# Designing a minibinder against arsenate reductase

How does a small protein grip a surface that water already solvates well? This site on arsenate reductase (glutaredoxin) from Bacteroidota has a loop bearing proline, histidine and cysteine, set among lysines, arginines and a few glutamates. A binder must pay for the water it displaces with contacts of its own.

Target sequence: MIRIYHNPHCKKSRAGLNYLQQSGHNFEVVEYLKKPLNAGQLKTLISKTGLGPKDLIRTQEDIFKTLYKGKDLTDDQWIEAIVAHPKLLKRPLIESDREAVYADPPEQADRILHTT

Starting minibinder, 94 residues: RSLKELIDLIEKYYDKDEELYLKYIMEFYAIEDKEGIEFFDDEDEEIDDEEFMIVLKSIKGEIDSEEEEKLYKEFIKKYPKAKKVLEVLKKLYQ

Predicted starting complex, target first:
Amino acid sequence: MIRIYHNPHCKKSRAGLNYLQQSGHNFEVVEYLKKPLNAGQLKTLISKTGLGPKDLIRTQEDIFKTLYKGKDLTDDQWIEAIVAHPKLLKRPLIESDREAVYADPPEQADRILHTT
Amino acid sequence: RSLKELIDLIEKYYDKDEELYLKYIMEFYAIEDKEGIEFFDDEDEEIDDEEFMIVLKSIKGEIDSEEEEKLYKEFIKKYPKAKKVLEVLKKLYQ
Repeated sequence: MIRIYHNPHCKKSRAGLNYLQQSGHNFEVVEYLKKPLNAGQLKTLISKTGLGPKDLIRTQEDIFKTLYKGKDLTDDQWIEAIVAHPKLLKRPLIESDREAVYADPPEQADRILHTT
Repeated sequence: RSLKELIDLIEKYYDKDEELYLKYIMEFYAIEDKEGIEFFDDEDEEIDDEEFMIVLKSIKGEIDSEEEEKLYKEFIKKYPKAKKVLEVLKKLYQ
């Protein structure tokens, strides 16, 4: 099962969704801003990327600049920041059973699509 | 389908059917290619559903309350290039 973590108002997220749609693979759309992920779900998703939680933070967000800029948080603390402020999470993320990727540019999804 | 019909569908399913809402807002954003316009050209632009619904009201010419006017002005201040896009969409809505 392939999932895309999507914000339809985000151009990068729409580009990833369109790329995934054209692939012909079946997938599920997760609107994580409306149905937020919990800490366990985020830990699992982020671990599949091979990145740390900090690598997936949108540093341009006002909430990042106000609350988190310049702070040296642990991975668990970054995950709790995303739980508190889901807008901090980079999107789109495309997830399979074993892997996930930040799909910007959309072709990053090929790592998932070619192995499934 | 016309822009009027599309906006009506978006408003109908907002907070009622997330799958249909998503379908129709993706269709709304597909207008970018059709009309040669760009809704938000800042690399990491982010609006929420409340801001989007204000955009739809602007297109329909239905911003009526003091609170809606404030939200619209804040939106335009945040995204000044959206003003030109909204003018195009208002003409399509007519």

All structures here are computed, and each change in binding is a model's judgement of the interface rather than a measurement. Each round makes several swaps in the parent sequence, meaning the best binder so far, so no outcome can be pinned on one swap alone.

## The binder's acidic loop and its neighbours

Round 1 swaps leucine 22 to lysine, phenylalanine 40 to isoleucine and glutamate 46 to lysine. Leu22 rests against target Pro8 and Val29, Phe40 has no regular partner, and Glu46 forms salt bridges with target Arg58 and Arg91. Does this variant hold the target more tightly?

Prediction: Seemingly not; its grip loosens greatly, and the parent stays. The model cannot place the binder with confidence. Plausibly, one lysine is repelled by the arginines while the other puts charge on a nonpolar patch.

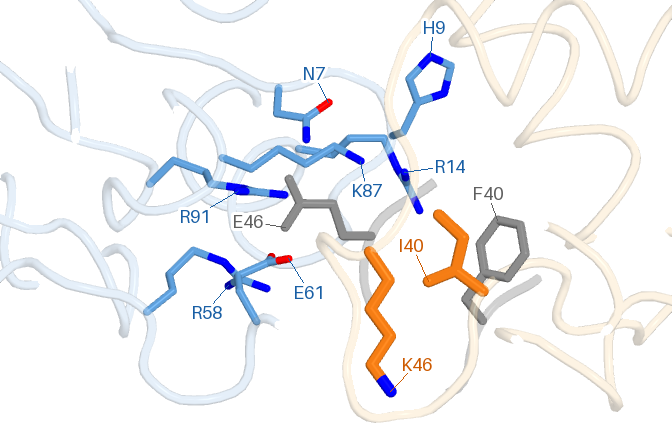
Glutamate 46 to lysine and phenylalanine 40 to isoleucine, with old side chains gray, new ones orange, and target residues including His9, Arg58 and Arg91 blue. Here and below, any dashes link polar atoms that lie close in one sampled model; the text counts only contacts that most of the models share.

Round 2 swaps glutamate 43 to aspartate, glutamate 45 to aspartate and aspartate 49 to glutamine. Glu43 grazes target Lys12, and Glu45 grazes target His9 and Cys10. Asp49 hydrogen-bonds to target His9 and pairs with Lys34. Would ordering this give us a better binder?

Prediction: No, a worse binder is expected. Asp43 gains a salt bridge to target Lys11, and Asp45 remains peripheral. Gln49 keeps the hydrogen bond, but both it and binder Glu18 lack the former bridges to target Lys34, which may explain the decline.

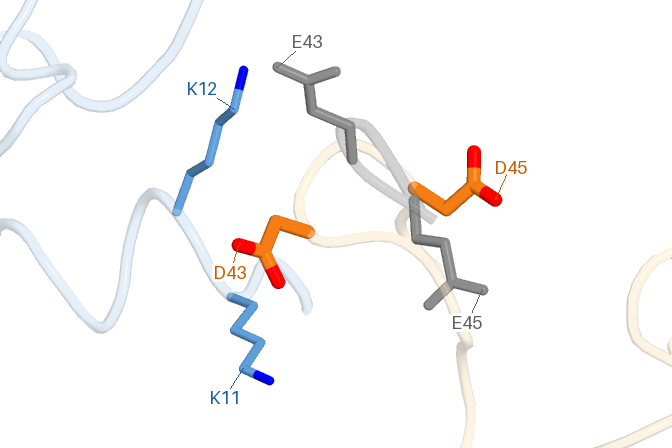
Glutamate 43 to aspartate and glutamate 45 to aspartate, with target Lys11 and Lys12.

Round 3 swaps phenylalanine 40 to tyrosine and phenylalanine 52 to isoleucine. Phe40 makes no lasting contact, while Phe52 lies against target His9. Is the pair affinity-enhancing, affinity-reducing or affinity-neutral?

Prediction: Affinity-neutral in the model, so the parent stays. Tyr40 hydrogen-bonds to the backbone of target His9, and Ile52 still meets that histidine, suggesting that position 52 can manage without an aromatic ring.

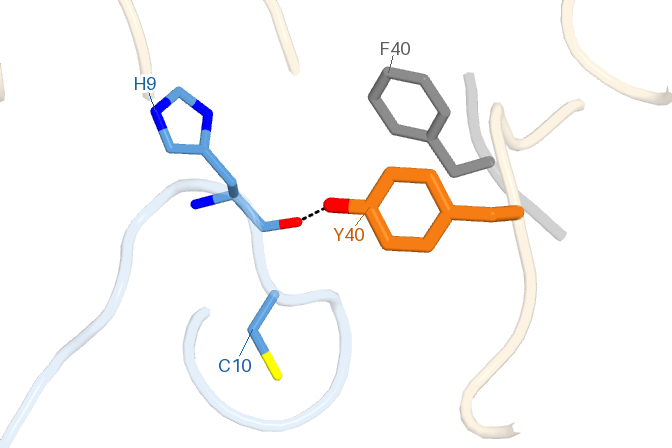
Phenylalanine 40 to tyrosine, with target His9 and Cys10.

Round 4 swaps glutamate 43 to aspartate and glutamate 46 to aspartate. Glu43 brushes target Lys12. Glu46 bridges target Arg58 and Arg91, close to the like charge of Glu61. Do the shorter acids hold on more tightly?

Prediction: Seemingly yes, and this becomes the parent sequence. Asp46 keeps both bridges, adding a hydrogen bond to target Asn7 and backbone hydrogen bonds with Glu61 and Lys87. Asp43 only skims target Gln60, so a closer polar fit at position 46 is the likelier cause.

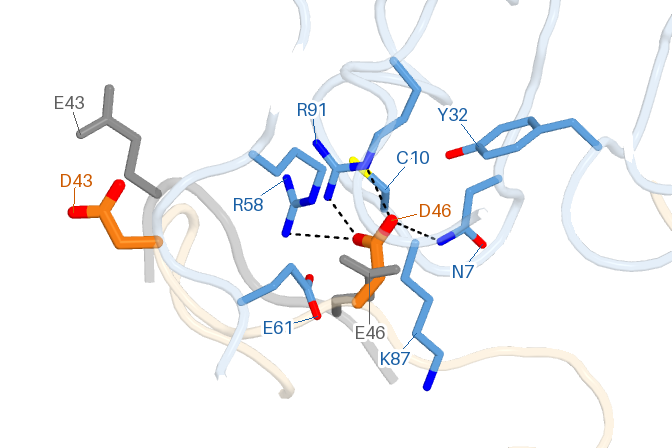
Glutamate 46 to aspartate and glutamate 43 to aspartate, with target Asn7, Arg58, Glu61, Lys87 and Arg91.

Round 5 swaps tyrosine 14 to glutamate and aspartate 44 to arginine. Tyr14 just reaches target Lys34, and Asp44 makes a backbone hydrogen bond with target Arg58. Would we be ordering a better binder?

Prediction: No, an equivalent one by computation, and neither swap is kept. Glu14 finds no stable partner, while Arg44 preserves the backbone bond. Such a bond need not depend on the side chain, perhaps explaining why reversing the charge is tolerated.

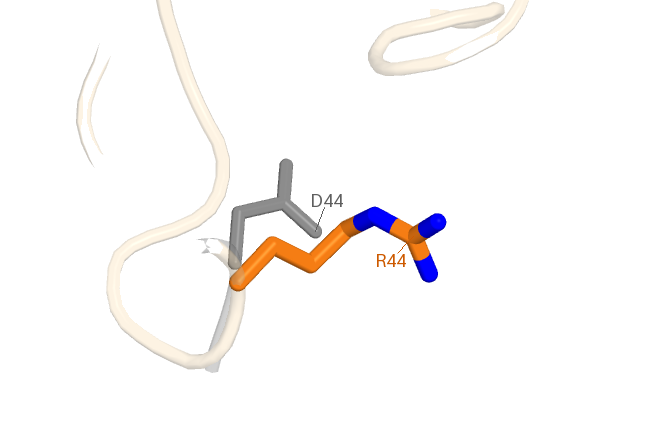
Aspartate 44 to arginine, with no target residue near enough to draw.

## Around the target's His9 and Lys34

Round 6 swaps aspartate 15 to glutamate, isoleucine 47 to histidine and aspartate 49 to glutamine. Both aspartates pair with target Lys34, and Asp49 also bonds to target His9. Ile47 leans on that histidine and makes a backbone hydrogen bond with target Asn7. Does this enhance affinity, reduce it or leave it alone?

Prediction: Computed affinity falls sharply. His47 and Gln49 still contact target His9, but the Asn7 bond and both Lys34 bridges disappear. Lost charge pairing and a more polar residue at position 47 could each contribute.

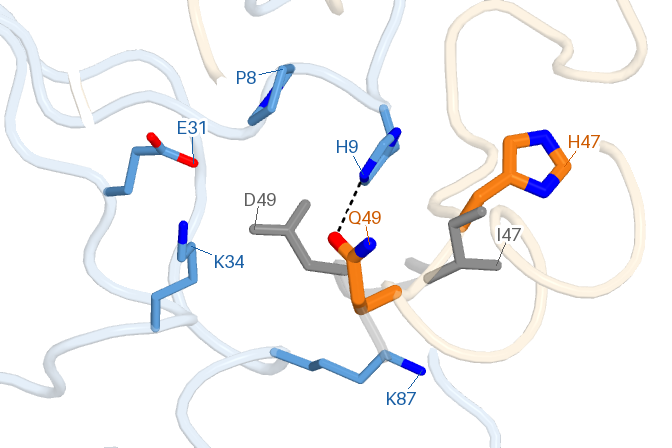
Aspartate 49 to glutamine and isoleucine 47 to histidine, with target His9, Lys34 and Lys87.

Round 7 swaps tyrosine 21 to phenylalanine and aspartate 49 to glutamate. Tyr21 lightly touches target His9 and Glu31, while Asp49 links target His9 and Lys34. Does the grip tighten?

Prediction: Seemingly not; it stays similar, and the parent stands. Phe21 grazes target Lys34. Glu49 retains the hydrogen bond and the salt bridge, so either acid appears to suit this position.

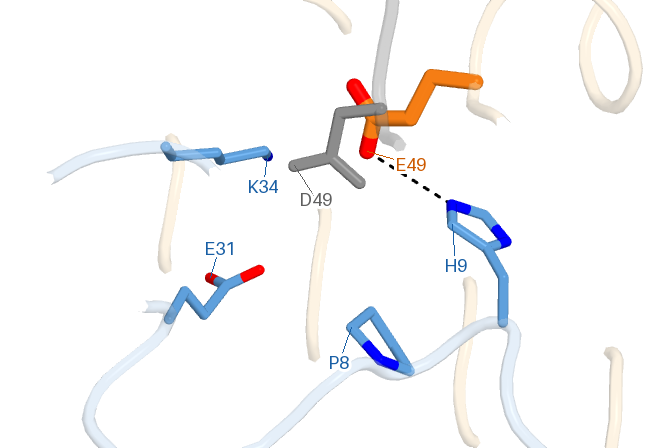
Aspartate 49 to glutamate, with target Pro8, His9, Glu31 and Lys34.

Round 8 swaps leucine 22 to methionine and isoleucine 47 to tyrosine. Leu22 covers target Pro8 and Val29, and Ile47 contacts target Asn7 and His9. Is this a better binder to order?

Prediction: No, it is expected to be far worse. Met22 touches target Val29 and Glu31 but leaves Pro8. Tyr47 stays on target His9 without the backbone bond to Asn7. Both replacements may be the wrong shape for these spaces.

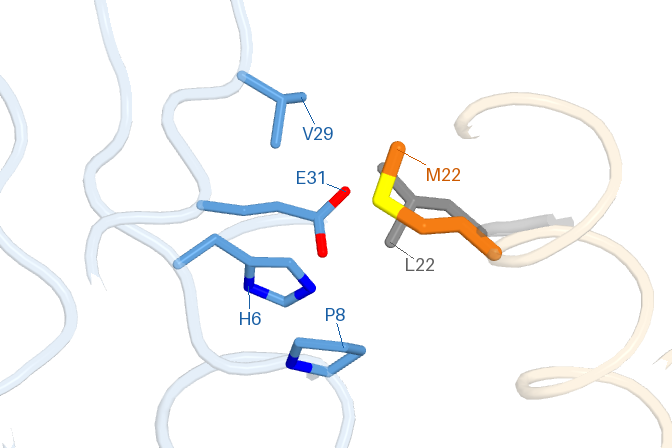
Leucine 22 to methionine, with target His6, Pro8, Val29 and Glu31.

Round 9 swaps phenylalanine 40 to leucine, isoleucine 47 to histidine and phenylalanine 52 to threonine. All three old residues touch target His9, Phe40 only faintly. Which category fits: enhancing, reducing or neutral?

Prediction: Strongly affinity-reducing, as modelled. Leu40 loses contact, while His47 and Thr52 remain against target His9, Thr52 even adding a hydrogen bond. That bond probably cannot repay the loss of nonpolar cover, and several salt bridges elsewhere also vanish.

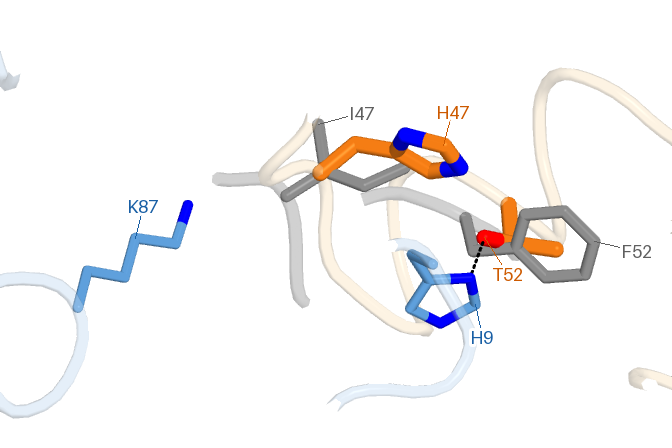
Isoleucine 47 to histidine and phenylalanine 52 to threonine, with target His9 and Lys87.

Round 10 swaps glutamate 32 to leucine, aspartate 48 to threonine and aspartate 49 to glutamate. Glu32 pairs with target Arg14, Asp48 rests on target Lys87, and Asp49 engages target His9 and Lys34. Does this variant hold on more firmly?

Prediction: Seemingly yes, and all three swaps enter the parent sequence. Leu32 and Thr48 make no consistent contact. Glu49 keeps its hydrogen bond, lies along target His9 and Lys34, and no longer crowds the negative target Glu31. Binder Met26 and Tyr29 also settle onto target Pro8. Better packing may help, but Glu49 brings no evident gain in round 7, so the contacts explain this only partly.

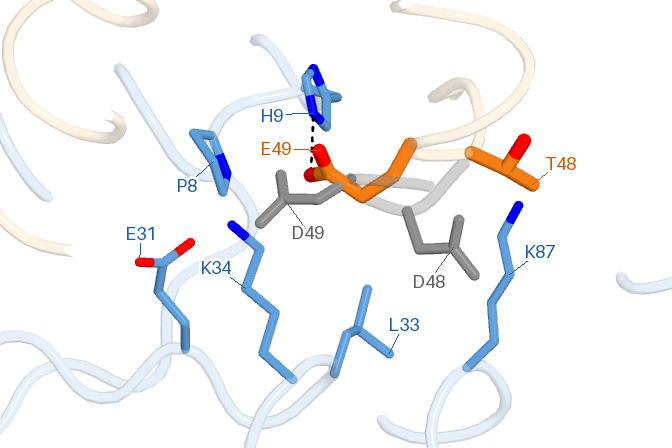
Aspartate 49 to glutamate and aspartate 48 to threonine, with target His9, Glu31, Lys34 and Lys87.

## The binder's helices and loop against target Pro8 and His9

Round 11 swaps tyrosine 29 to phenylalanine and glutamate 49 to methionine. Both old residues hydrogen-bond to target His9, and Tyr29 also presses against target Pro8 and Arg14. Would ordering this improve on our binder?

Prediction: No, the computed binder is far worse, with no reliable placement on the target. Removing the hydroxyl and the carboxylate takes two polar partners from target His9, a likely cause.

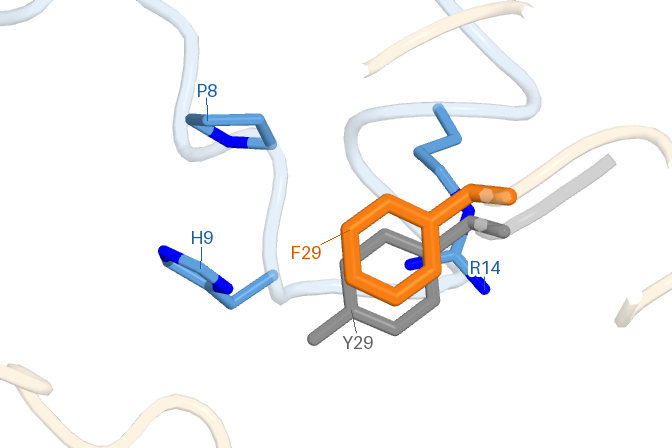
Tyrosine 29 to phenylalanine, with target Pro8, His9 and Arg14.

Round 12 swaps aspartate 46 to glutamate and glutamate 49 to isoleucine. In this parent, Asp46 bonds to target Asn7, touches His9 and Cys10, and bridges Lys87 and Arg91. Glu49 contacts target His9 and Lys34. Is affinity enhanced, reduced or unchanged?

Prediction: Greatly reduced in the model. Glu46 merely rests against target Lys87, and Ile49 has no dependable partner. Since glutamate at 46 does form salt bridges in the starting design, the damage may reflect its extra length combined with losing the acid at 49.

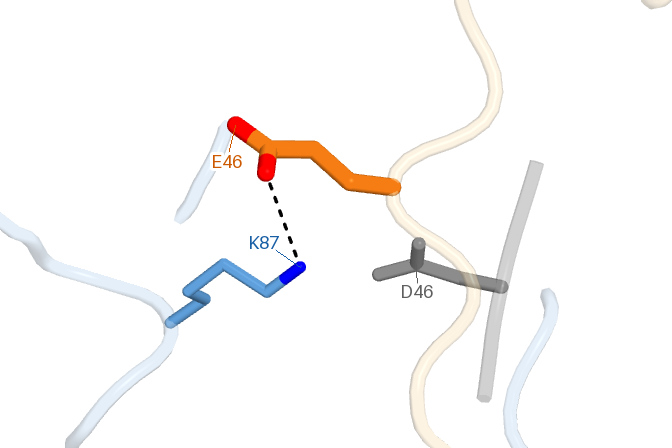
Aspartate 46 to glutamate, with target Lys87 and the old binder superimposed on the new pose.

Round 13 swaps leucine 22 to phenylalanine and isoleucine 47 to lysine. Leu22 sits on target Pro8, Val29 and Glu31, and Ile47 on target His9. Is the hold any tighter?

Prediction: Seemingly not; the grip loosens. The binder shifts, with Phe22 additionally reaching target His6 and Lys47 leaving target His9. The larger ring may displace the helix, or the lysine may sit poorly near this basic surface.

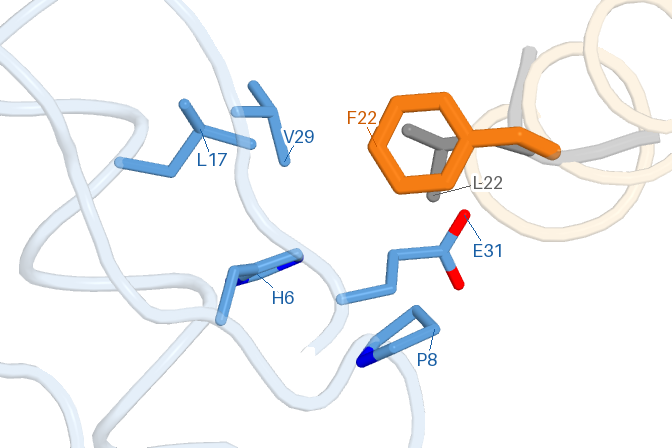
Leucine 22 to phenylalanine, with target His6, Pro8, Val29 and Glu31.

Round 14 swaps isoleucine 25 to threonine and tyrosine 29 to proline. Both old residues meet target Pro8, and Tyr29 also engages target His9 and Arg14. Would this order bring a better binder?

Prediction: No, a far worse one is expected, and no trustworthy complex emerges. Proline removes the ring and hydroxyl and probably distorts the helix, while threonine offers less nonpolar surface.

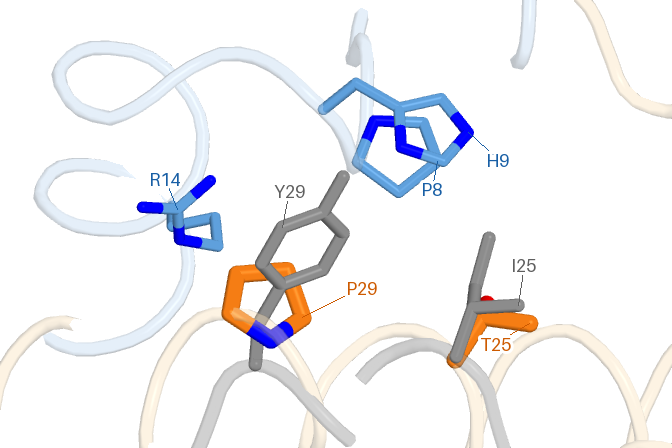
Tyrosine 29 to proline and isoleucine 25 to threonine, with target Pro8, His9 and Arg14.

Round 15 swaps methionine 26 to phenylalanine and tyrosine 29 to glutamine. Met26 nestles among target His6, Pro8, Arg14 and Leu17, while Tyr29 spans target Pro8, His9 and Arg14. How would you categorise the effect on affinity?

Prediction: Strongly affinity-reducing, with the model unsure where the binder sits. A rigid ring may not fit where methionine bends, and glutamine, though able to hydrogen-bond, lacks tyrosine's broad face.

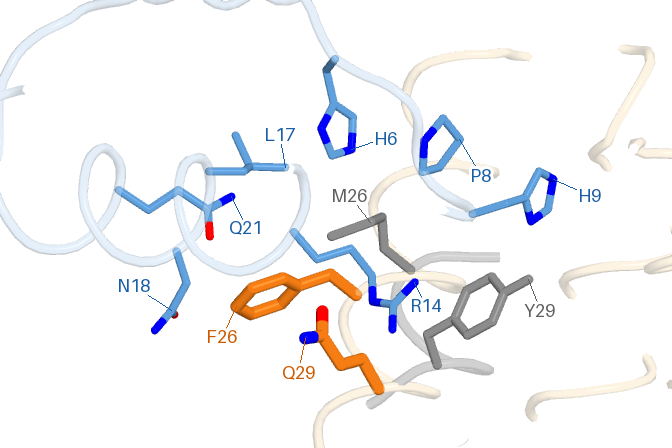
Methionine 26 to phenylalanine and tyrosine 29 to glutamine, with target His6, Pro8, His9, Arg14 and Leu17.

Round 16 swaps glutamate 49 to threonine and phenylalanine 52 to aspartate. Both old residues lie against target His9, and Glu49 also reaches target Lys34. Does this version cling more tightly?

Prediction: Seemingly not; its grip loosens greatly. Thr49 hydrogen-bonds to target Lys34 and Asp52 to target His9, yet neither covers the histidine. As in round 9, new hydrogen bonds appear to be poor compensation for lost packing.

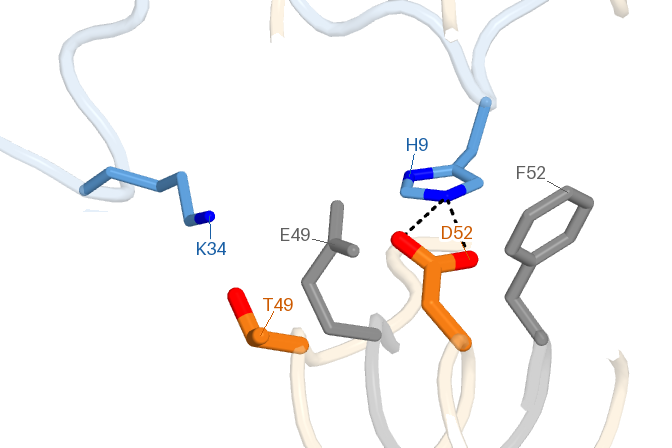
Glutamate 49 to threonine and phenylalanine 52 to aspartate, with target His9 and Lys34.

Round 17 swaps tyrosine 14 to lysine and isoleucine 47 to leucine. Tyr14 now has no persistent contact, and Ile47 leans on target His9. Would ordering this give us a better binder than we have?

Prediction: Yes, a better binder is expected, and it becomes the parent sequence. Lys14 has no regular partner either, and Leu47 only brushes target His9. However, binder Ile25 now reaches that histidine, and binder Glu18 trades target Lys34 for Lys35. A subtle reseating may help, though the contacts give no clear explanation.

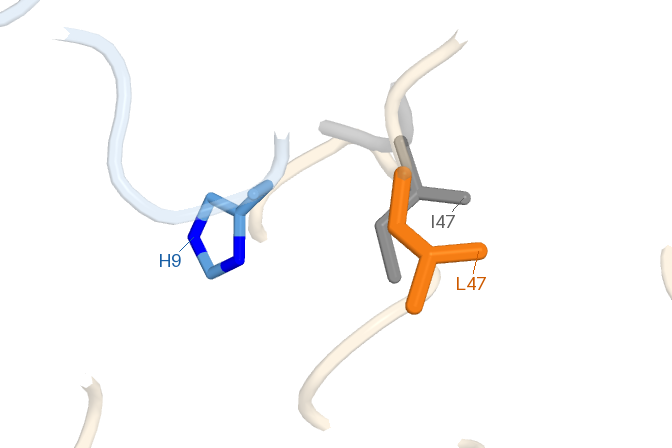
Isoleucine 47 to leucine, with target His9.

## The whole interface

The best design overall comes from round 17, and its predicted binding is far better than the start's, with a confidently modelled interface. It carries Asp43 and Asp46 from round 4, Leu32, Thr48 and Glu49 from round 10, and Lys14 and Leu47 from round 17.

Final sequence: RSLKELIDLIEKYKDKDEELYLKYIMEFYAILDKEGIEFFDDDDEDLTEEEFMIVLKSIKGEIDSEEEEKLYKEFIKKYPKAKKVLEVLKKLYQ

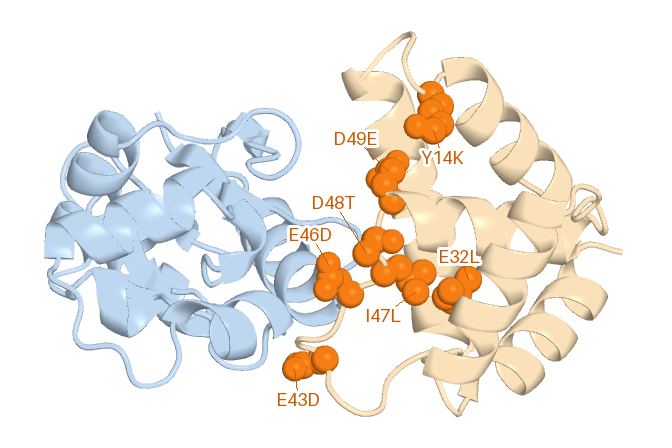
The final complex, with the target pale blue, the binder pale orange and side chains that differ from the start as orange spheres.

What, then, does this target want? Allowing for swaps being tested in groups, the predictions favor close cover of its Pro8 and His9. One binder helix supplies Leu22, Ile25, flexible Met26 and Tyr29, which offers both a ring and a hydrogen bond. Nonpolar residues complete the cover: leucine or isoleucine at 47, and phenylalanine or isoleucine at 52.

Around that core, the predictions favor well-placed acids: aspartate at binder position 46, near target Asn7 and Arg91, and glutamate or aspartate at 49, bonding to target His9. Negative charge is not needed everywhere, since the acids at binder positions 32, 44 and 48 appear replaceable.

They argue against lysine at binder position 46, removing the acid at 49, replacing Leu22 or Tyr29, putting histidine, tyrosine or lysine at 47, and trading nonpolar packing at 52 for a small polar side chain, even one that gains a hydrogen bond.